How does an antibody grip a helical surface where a run of glutamates lies beside small hydrophobic patches and a few basic side chains? Charged groups need partners if they are to be buried, while nonpolar ones need a close fit. The target here is an Hpt domain-containing protein from Alphaproteobacteria, possibly just one domain of it, and the binder is an antibody Fv.

Target sequence: MNSIRDTFFEECEELLESLVEGLSAMETNAEDMDVVNAVFRAVHSIKGGAGAFGLDRLVNFAHTFETVMDKVRSHELAVDEKLMKLFHRSGDQLSDLVEAERDGRDVNDEVALML

Starting design: VH: DVQLQESGPSLVKPSQTLSLTCSVTGDSIALGSWSWIRKFPGNRLEYMGYVGFDGYAYYNPSLKSRISITRDTSKNQYYLDLNSVTTEDTATYYCANLLGYYWGQGTLVTVSA VL: DIVLTQSPATLSVTPGNSVSLSCRASQSISNKLHWYQQKSHESPRLLIKAASTLMSGIPSRFSGSGSGTDFTLSINSVETEDFGMYFCQQSRSNPRTFGGGTKLEIK

Nothing here is measured: the structures are computed, and each change in binding reflects how a predictive model judges that variant's interface. Residues are numbered sequentially along each chain, not by an antibody convention. Those marked heavy or light belong to the binder, and all others to the target. Each step modifies the incumbent, the best design so far, and is compared with it.

What does heavy S33N do? Heavy Ser33, in CDR-H1, hydrogen-bonds to Glu11 through both its side chain and its backbone. The modelled interface deteriorates sharply, and the starting design remains the incumbent. The variant cannot be placed reliably on the target, so its contacts are unknown. Asparagine can also donate hydrogen bonds, but it is larger and may not fit where the short hydroxyl meets the carboxylate.

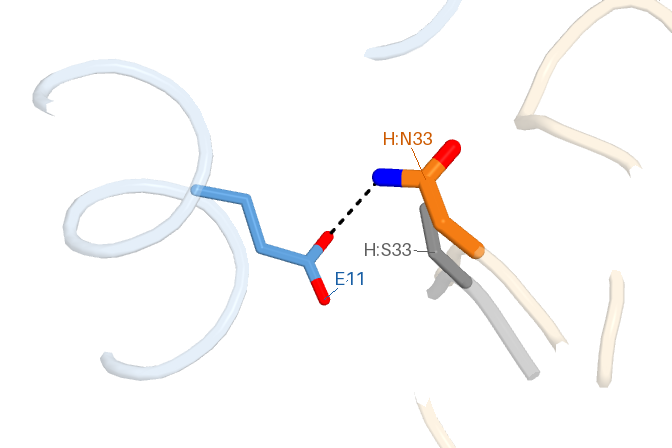
Heavy S33N beside Glu11, with the old side chain in gray, the new one in orange and target residues in blue. Only one of the repeated predictions is pictured each time, with dashes for its possible hydrogen bonds; the text follows the consensus of the predictions, so the two can differ.

How does the design respond to heavy D27S? Heavy Asp27, also in CDR-H1, rests against Ile4. The modelled interface improves, and the replacement is carried forward. Serine touches the same residue, so the contacts do not explain the gain. One possibility is that a neutral group is easier to accommodate than a carboxylate next to a hydrophobic side chain on an acidic target.

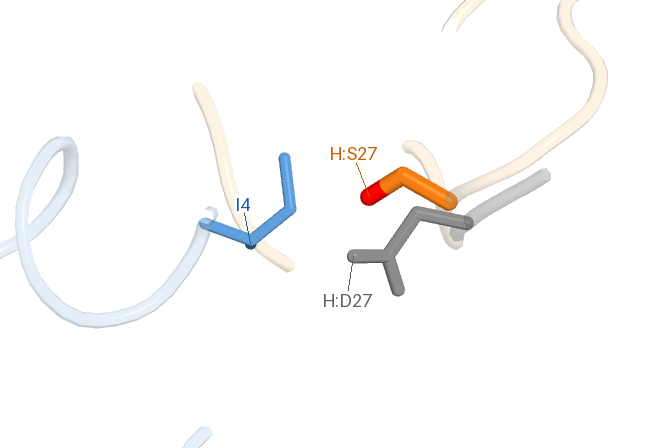
Heavy D27S beside Ile4.

What follows from heavy Y102W, at the end of CDR-H3? Heavy Tyr102 makes a hydrogen bond to the backbone of Asn2. With tryptophan the modelled interface improves, and this variant becomes the incumbent. The hydrogen bond goes, but the indole lies across Ser3, Ile4 and Thr7. Heavy Trp34 also comes against Ile4, and heavy Tyr101 against Asn2 and Thr7. Broad coverage of the start of this helix appears to be worth more than the polar link it displaces.

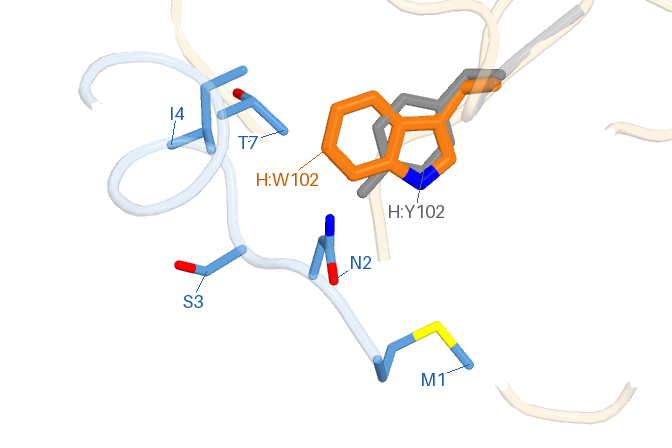
Heavy Y102W with Met1, Asn2, Ser3, Ile4 and Thr7.

What happens with heavy D54L in CDR-H2? In the incumbent, heavy Asp54 forms a salt bridge with Arg41, and both touches and hydrogen-bonds to His44. The modelled interface deteriorates, so aspartate stays. Leucine makes contact with His44 and Gly48 but can form neither polar interaction. This basic part of the target probably needs a complementary charge more than extra nonpolar surface.

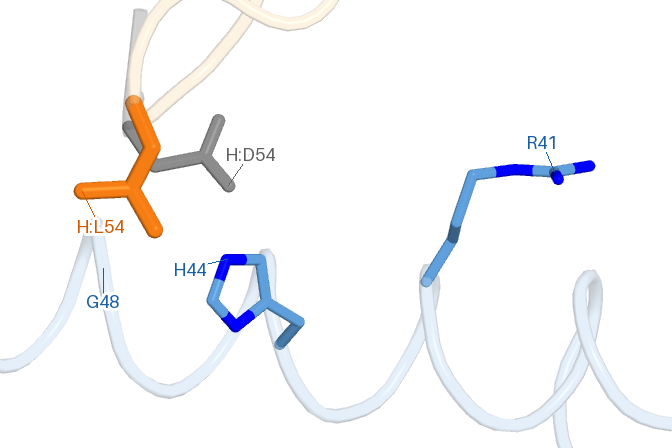
Heavy D54L with Arg41, His44 and Gly48.

How does the combination heavy F53L/L99F/G100A fare? Heavy Phe53, in CDR-H2, sits against Phe8, Glu11 and Gly49. In CDR-H3, heavy Leu99 meets Thr7, Glu10 and Glu11, while heavy Gly100 has no consistent contact. Together they improve the modelled interface, and all three enter the incumbent.

Heavy Leu53 keeps its predecessor's neighbours and adds Ser45, and heavy Phe99 extends its position's reach to Glu14. Heavy Ala100 still has no regular partner, and the backbone hydrogen bond from heavy Ser33 to Glu11 is lost. Leucine may settle more easily between the helices, and a flat ring can cover the methylene groups of glutamates. Because the replacements arrive together, none can take the credit alone.

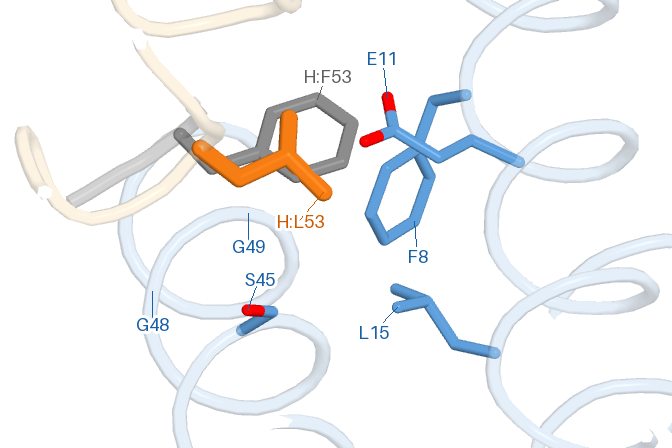
Heavy F53L with Phe8, Glu11, Leu15, Ser45, Gly48 and Gly49.

What is the effect of light S56D? Light Ser56, in CDR-L2, hydrogen-bonds to the backbone of Met1. The modelled interface is essentially unchanged, and the incumbent stands. Aspartate also bonds to that backbone, which suggests that either small polar side chain serves at this edge of the site.

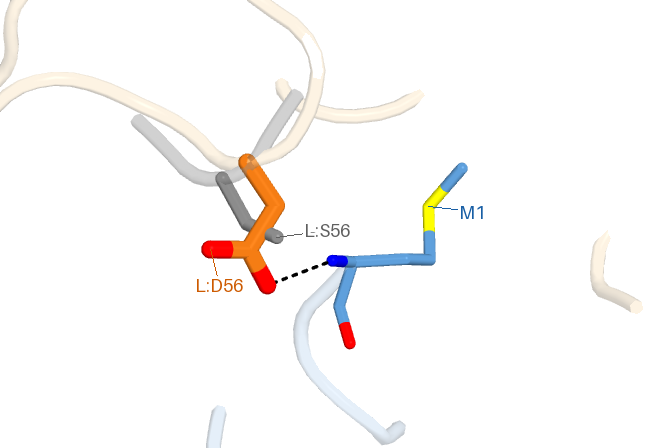
Light S56D beside Met1.

What comes of heavy F99R? The ring of heavy Phe99 spans Thr7, Glu10, Glu11 and Glu14. The modelled interface deteriorates severely, and phenylalanine is retained. No dependable bound arrangement emerges, leaving no new contacts to inspect. Although arginine complements the glutamates in charge, this position may need a snug nonpolar shape. Nearby light Lys49 and light Arg96 already pair with Glu10 and Glu14, so another cation may have little to add.

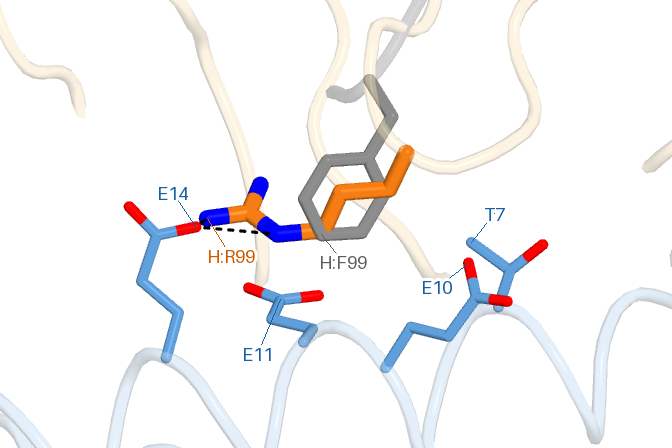
Heavy F99R with Thr7, Glu10, Glu11 and Glu14.

Where does heavy D54F lead? It replaces the aspartate that pairs with Arg41 and hydrogen-bonds to His44. The result is a large deterioration of the modelled interface, and the incumbent is kept. Like leucine, phenylalanine touches His44 and Gly48 and gives up the polar interactions. Both replacements point to the value of the carboxylate, and the bulk of a rigid ring may explain the greater cost here.

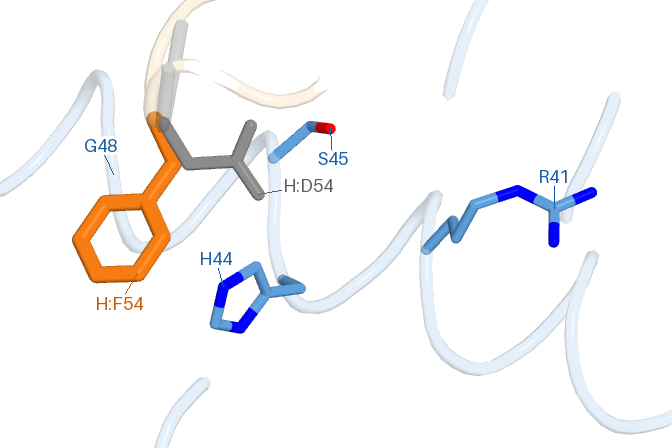
Heavy D54F with Arg41, His44, Ser45 and Gly48.

What does heavy N97Y bring to CDR-H3? Heavy Asn97 only grazes Thr7. The modelled interface deteriorates greatly, so the replacement is dropped. Tyrosine itself is well connected: it lies against Thr7 and Glu11 and hydrogen-bonds to the backbone of the former and to the latter. Elsewhere, however, heavy Asp54 loses its hydrogen bond to His44, heavy Phe99 leaves Thr7, and heavy Trp102 leaves Asn2. The large ring probably makes room for itself by disturbing its neighbours, a reminder to judge a replacement across the whole interface.

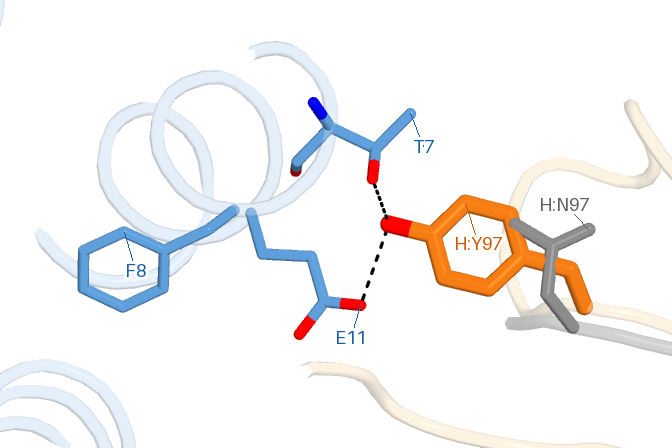
Heavy N97Y with Thr7, Phe8 and Glu11.

Does heavy S27G change anything? By now heavy Ser27 makes only glancing contact with Ile4. The modelled interface holds about level, and serine stays. Glycine is just as marginal a neighbour to Ile4. Heavy Val2 gains contact with that residue, while light Arg96 loses its salt bridge to Glu14. The similar result without a side chain suggests that the earlier gain came from removing aspartate, with little owed to the serine hydroxyl.

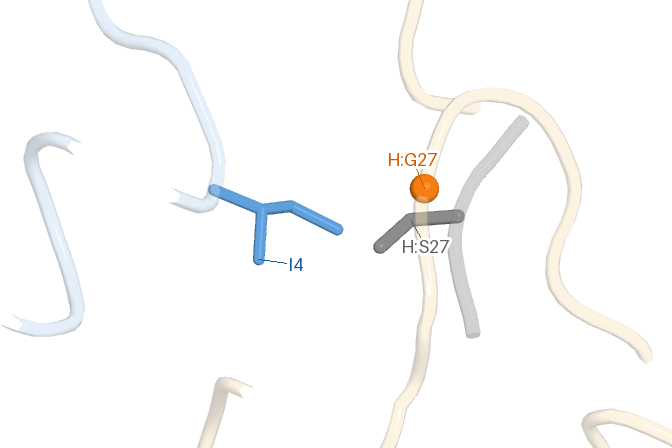
Heavy S27G beside Ile4.

What happens when heavy L31M/F99N is combined with light K32F? Heavy Leu31, in CDR-H1, contacts Ile4, Ala52 and the target's Phe53. Heavy Phe99 covers Thr7 and the adjacent glutamates, and light Lys32, in CDR-L1, forms a salt bridge with Glu17. The modelled interface deteriorates drastically, and none of these replacements is kept. The prediction gives no trustworthy placement for the variant. Reshaping a hydrophobic contact, exchanging a ring for a small amide and removing a charge partner could each contribute, but their effects cannot be separated.

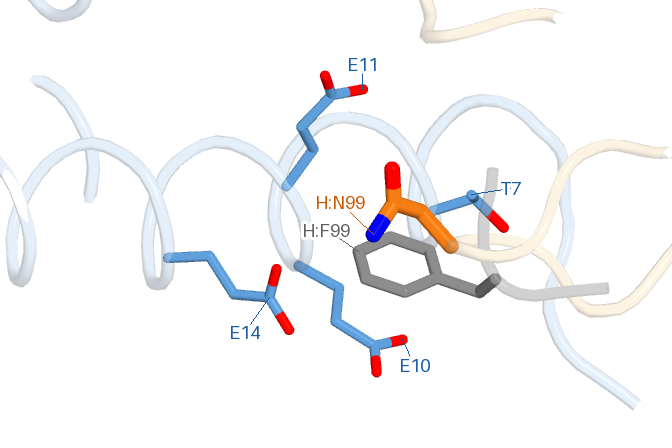
Heavy F99N with Thr7, Glu10, Glu11 and Glu14, shown with the variant laid onto the earlier design's pose.

How does CDR-H3 respond to heavy F99L/Y101D/W102Y? Heavy Phe99 stretches from Thr7 to Glu14, heavy Tyr101 leans on Glu10 and hydrogen-bonds to it, and heavy Trp102 covers Asn2, Ser3, Ile4 and Thr7. Here the modelled interface deteriorates by a wide margin, leaving the incumbent in place.

Heavy Leu99 reaches only Glu10 and Glu11, and heavy Asp101 merely brushes Asn2 and Thr7. Heavy Tyr102 returns to its hydrogen bond with the Asn2 backbone, and heavy Trp34 loses Ile4. Reduced coverage and a new negative charge near the glutamates are both plausible causes. The earlier comparison of tyrosine with tryptophan suggests that heavy position 102 accounts for some of the loss, but the individual shares are unknown.

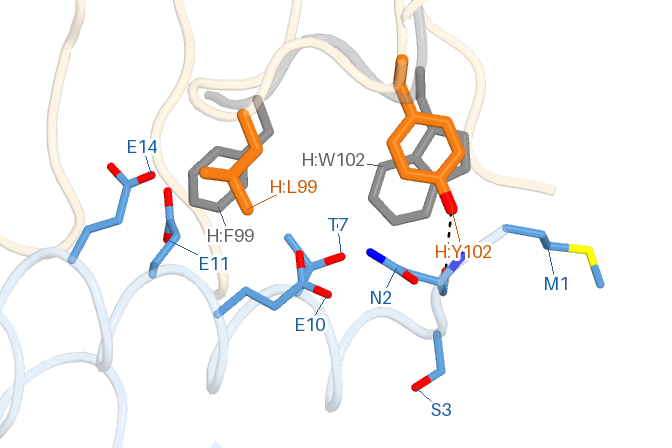
Heavy F99L and heavy W102Y with Met1, Asn2, Ser3, Thr7, Glu10, Glu11 and Glu14.

What does heavy W34F do in CDR-H1? Heavy Trp34 presses against Ile4. With phenylalanine the modelled interface deteriorates, and tryptophan is retained. The smaller ring scarcely reaches Ile4, and a new contact between heavy Tyr58 and Arg41 does not make up the difference. The full size of the indole seems to be needed to enclose the isoleucine.

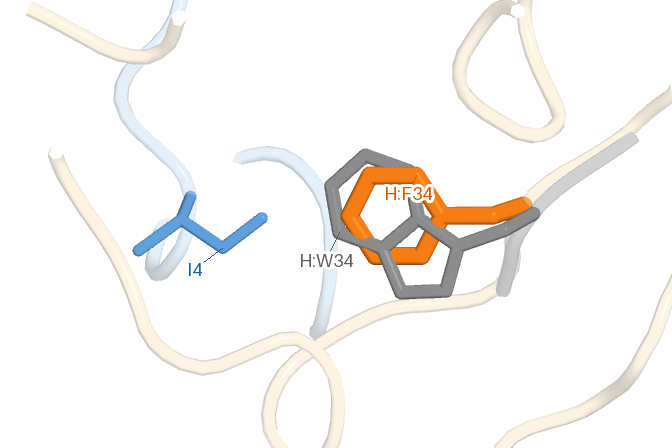
Heavy W34F beside Ile4.

And heavy L31V? Heavy Leu31 occupies the hydrophobic patch formed by Ile4, Ala52 and the target's Phe53. This step brings a deterioration in the modelled interface, so leucine stays. Valine touches the same residues, and the contacts alone give no explanation. Being shorter and branched closer to the backbone, it may fill the patch less completely.

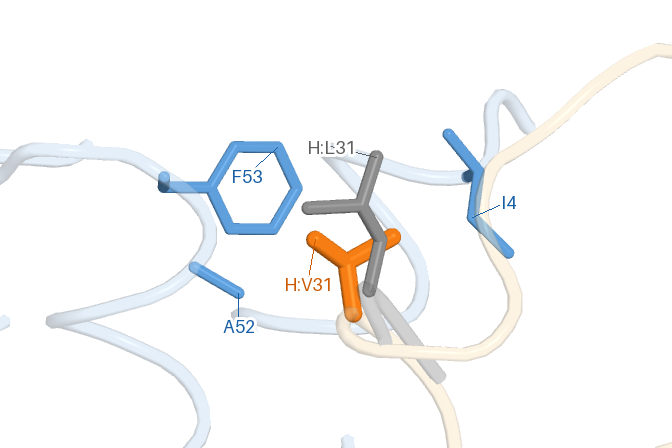
Heavy L31V with the target's Ile4, Ala52 and Phe53.

What difference does heavy L98M make? Heavy Leu98, in CDR-H3, lies against Glu11. The modelled interface hardly shifts, and the incumbent is unchanged. Methionine preserves the contact, so this spot appears to accept either nonpolar side chain of roughly this size.

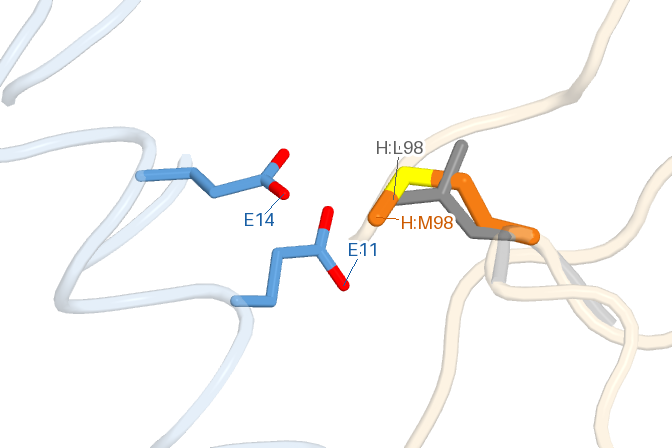
Heavy L98M with Glu11 and Glu14.

What results from heavy Y58T in CDR-H2? Heavy Tyr58 skims Arg41 and Ser45. The modelled interface comes out much the same, and the replacement is not adopted. Threonine hydrogen-bonds to Arg41, as does the backbone of heavy Tyr56. Meanwhile, heavy Tyr56 stops resting against Arg41, and heavy Asp54 loses its hydrogen bond to His44. The gains and losses plausibly cancel.

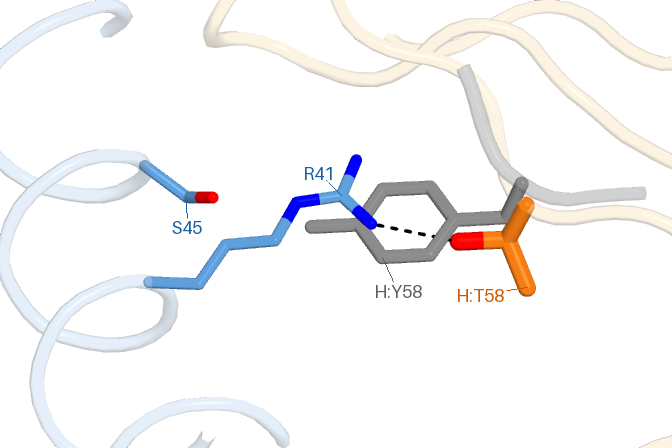
Heavy Y58T with Arg41 and Ser45.

The best design overall carries heavy D27S/F53L/L99F/G100A/Y102W, with the light chain unchanged. Its modelled interface is greatly improved over the start and is predicted with confidence.

Final design: VH: DVQLQESGPSLVKPSQTLSLTCSVTGSSIALGSWSWIRKFPGNRLEYMGYVGLDGYAYYNPSLKSRISITRDTSKNQYYLDLNSVTTEDTATYYCANLFAYWWGQGTLVTVSA VL: DIVLTQSPATLSVTPGNSVSLSCRASQSISNKLHWYQQKSHESPRLLIKAASTLMSGIPSRFSGSGSGTDFTLSINSVETEDFGMYFCQQSRSNPRTFGGGTKLEIK

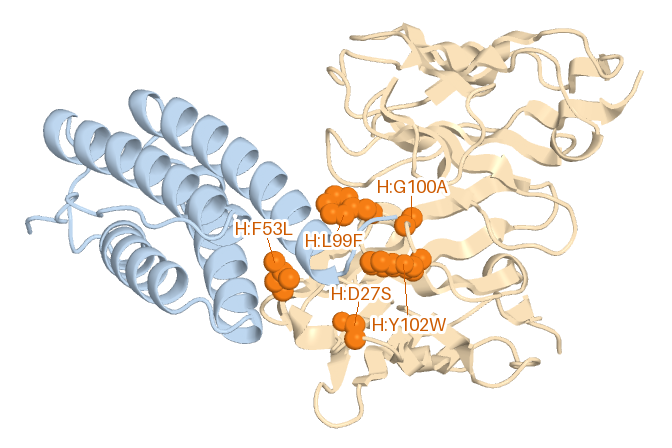
The whole final complex, with the target in pale blue, the binder in pale orange and the side chains that differ from the start as orange spheres.

What, then, does this target want from a binder? Around Ile4, the predictions favor well-fitted hydrophobic coverage: leucine at heavy 31, tryptophan at heavy 34 and 102, and a small neutral residue at heavy 27. Along the acidic helix they favor serine at heavy 33 for Glu11 and leucine or methionine at heavy 98. Heavy Leu53 and heavy Phe99 carry much of the central contact, though their benefit appears only as a set with heavy Ala100.

The favored design also keeps its polar partners. Heavy Asp54 engages Arg41 and His44, with heavy Tyr56 alongside, and heavy Tyr101 bonds to Glu10. Light Lys49, Arg96, Lys32 and Arg92 pair with Glu10, Glu14, Glu17 and Glu21, respectively, although none is tested alone. Light 56 and heavy 58 tolerate the alternatives tried.

The predictions argue against asparagine at heavy 33, a bulky ring at heavy 97, nonpolar residues at heavy 54, and smaller side chains at heavy 31 and 34. They also disfavor arginine at heavy 99, however inviting the surrounding glutamates look.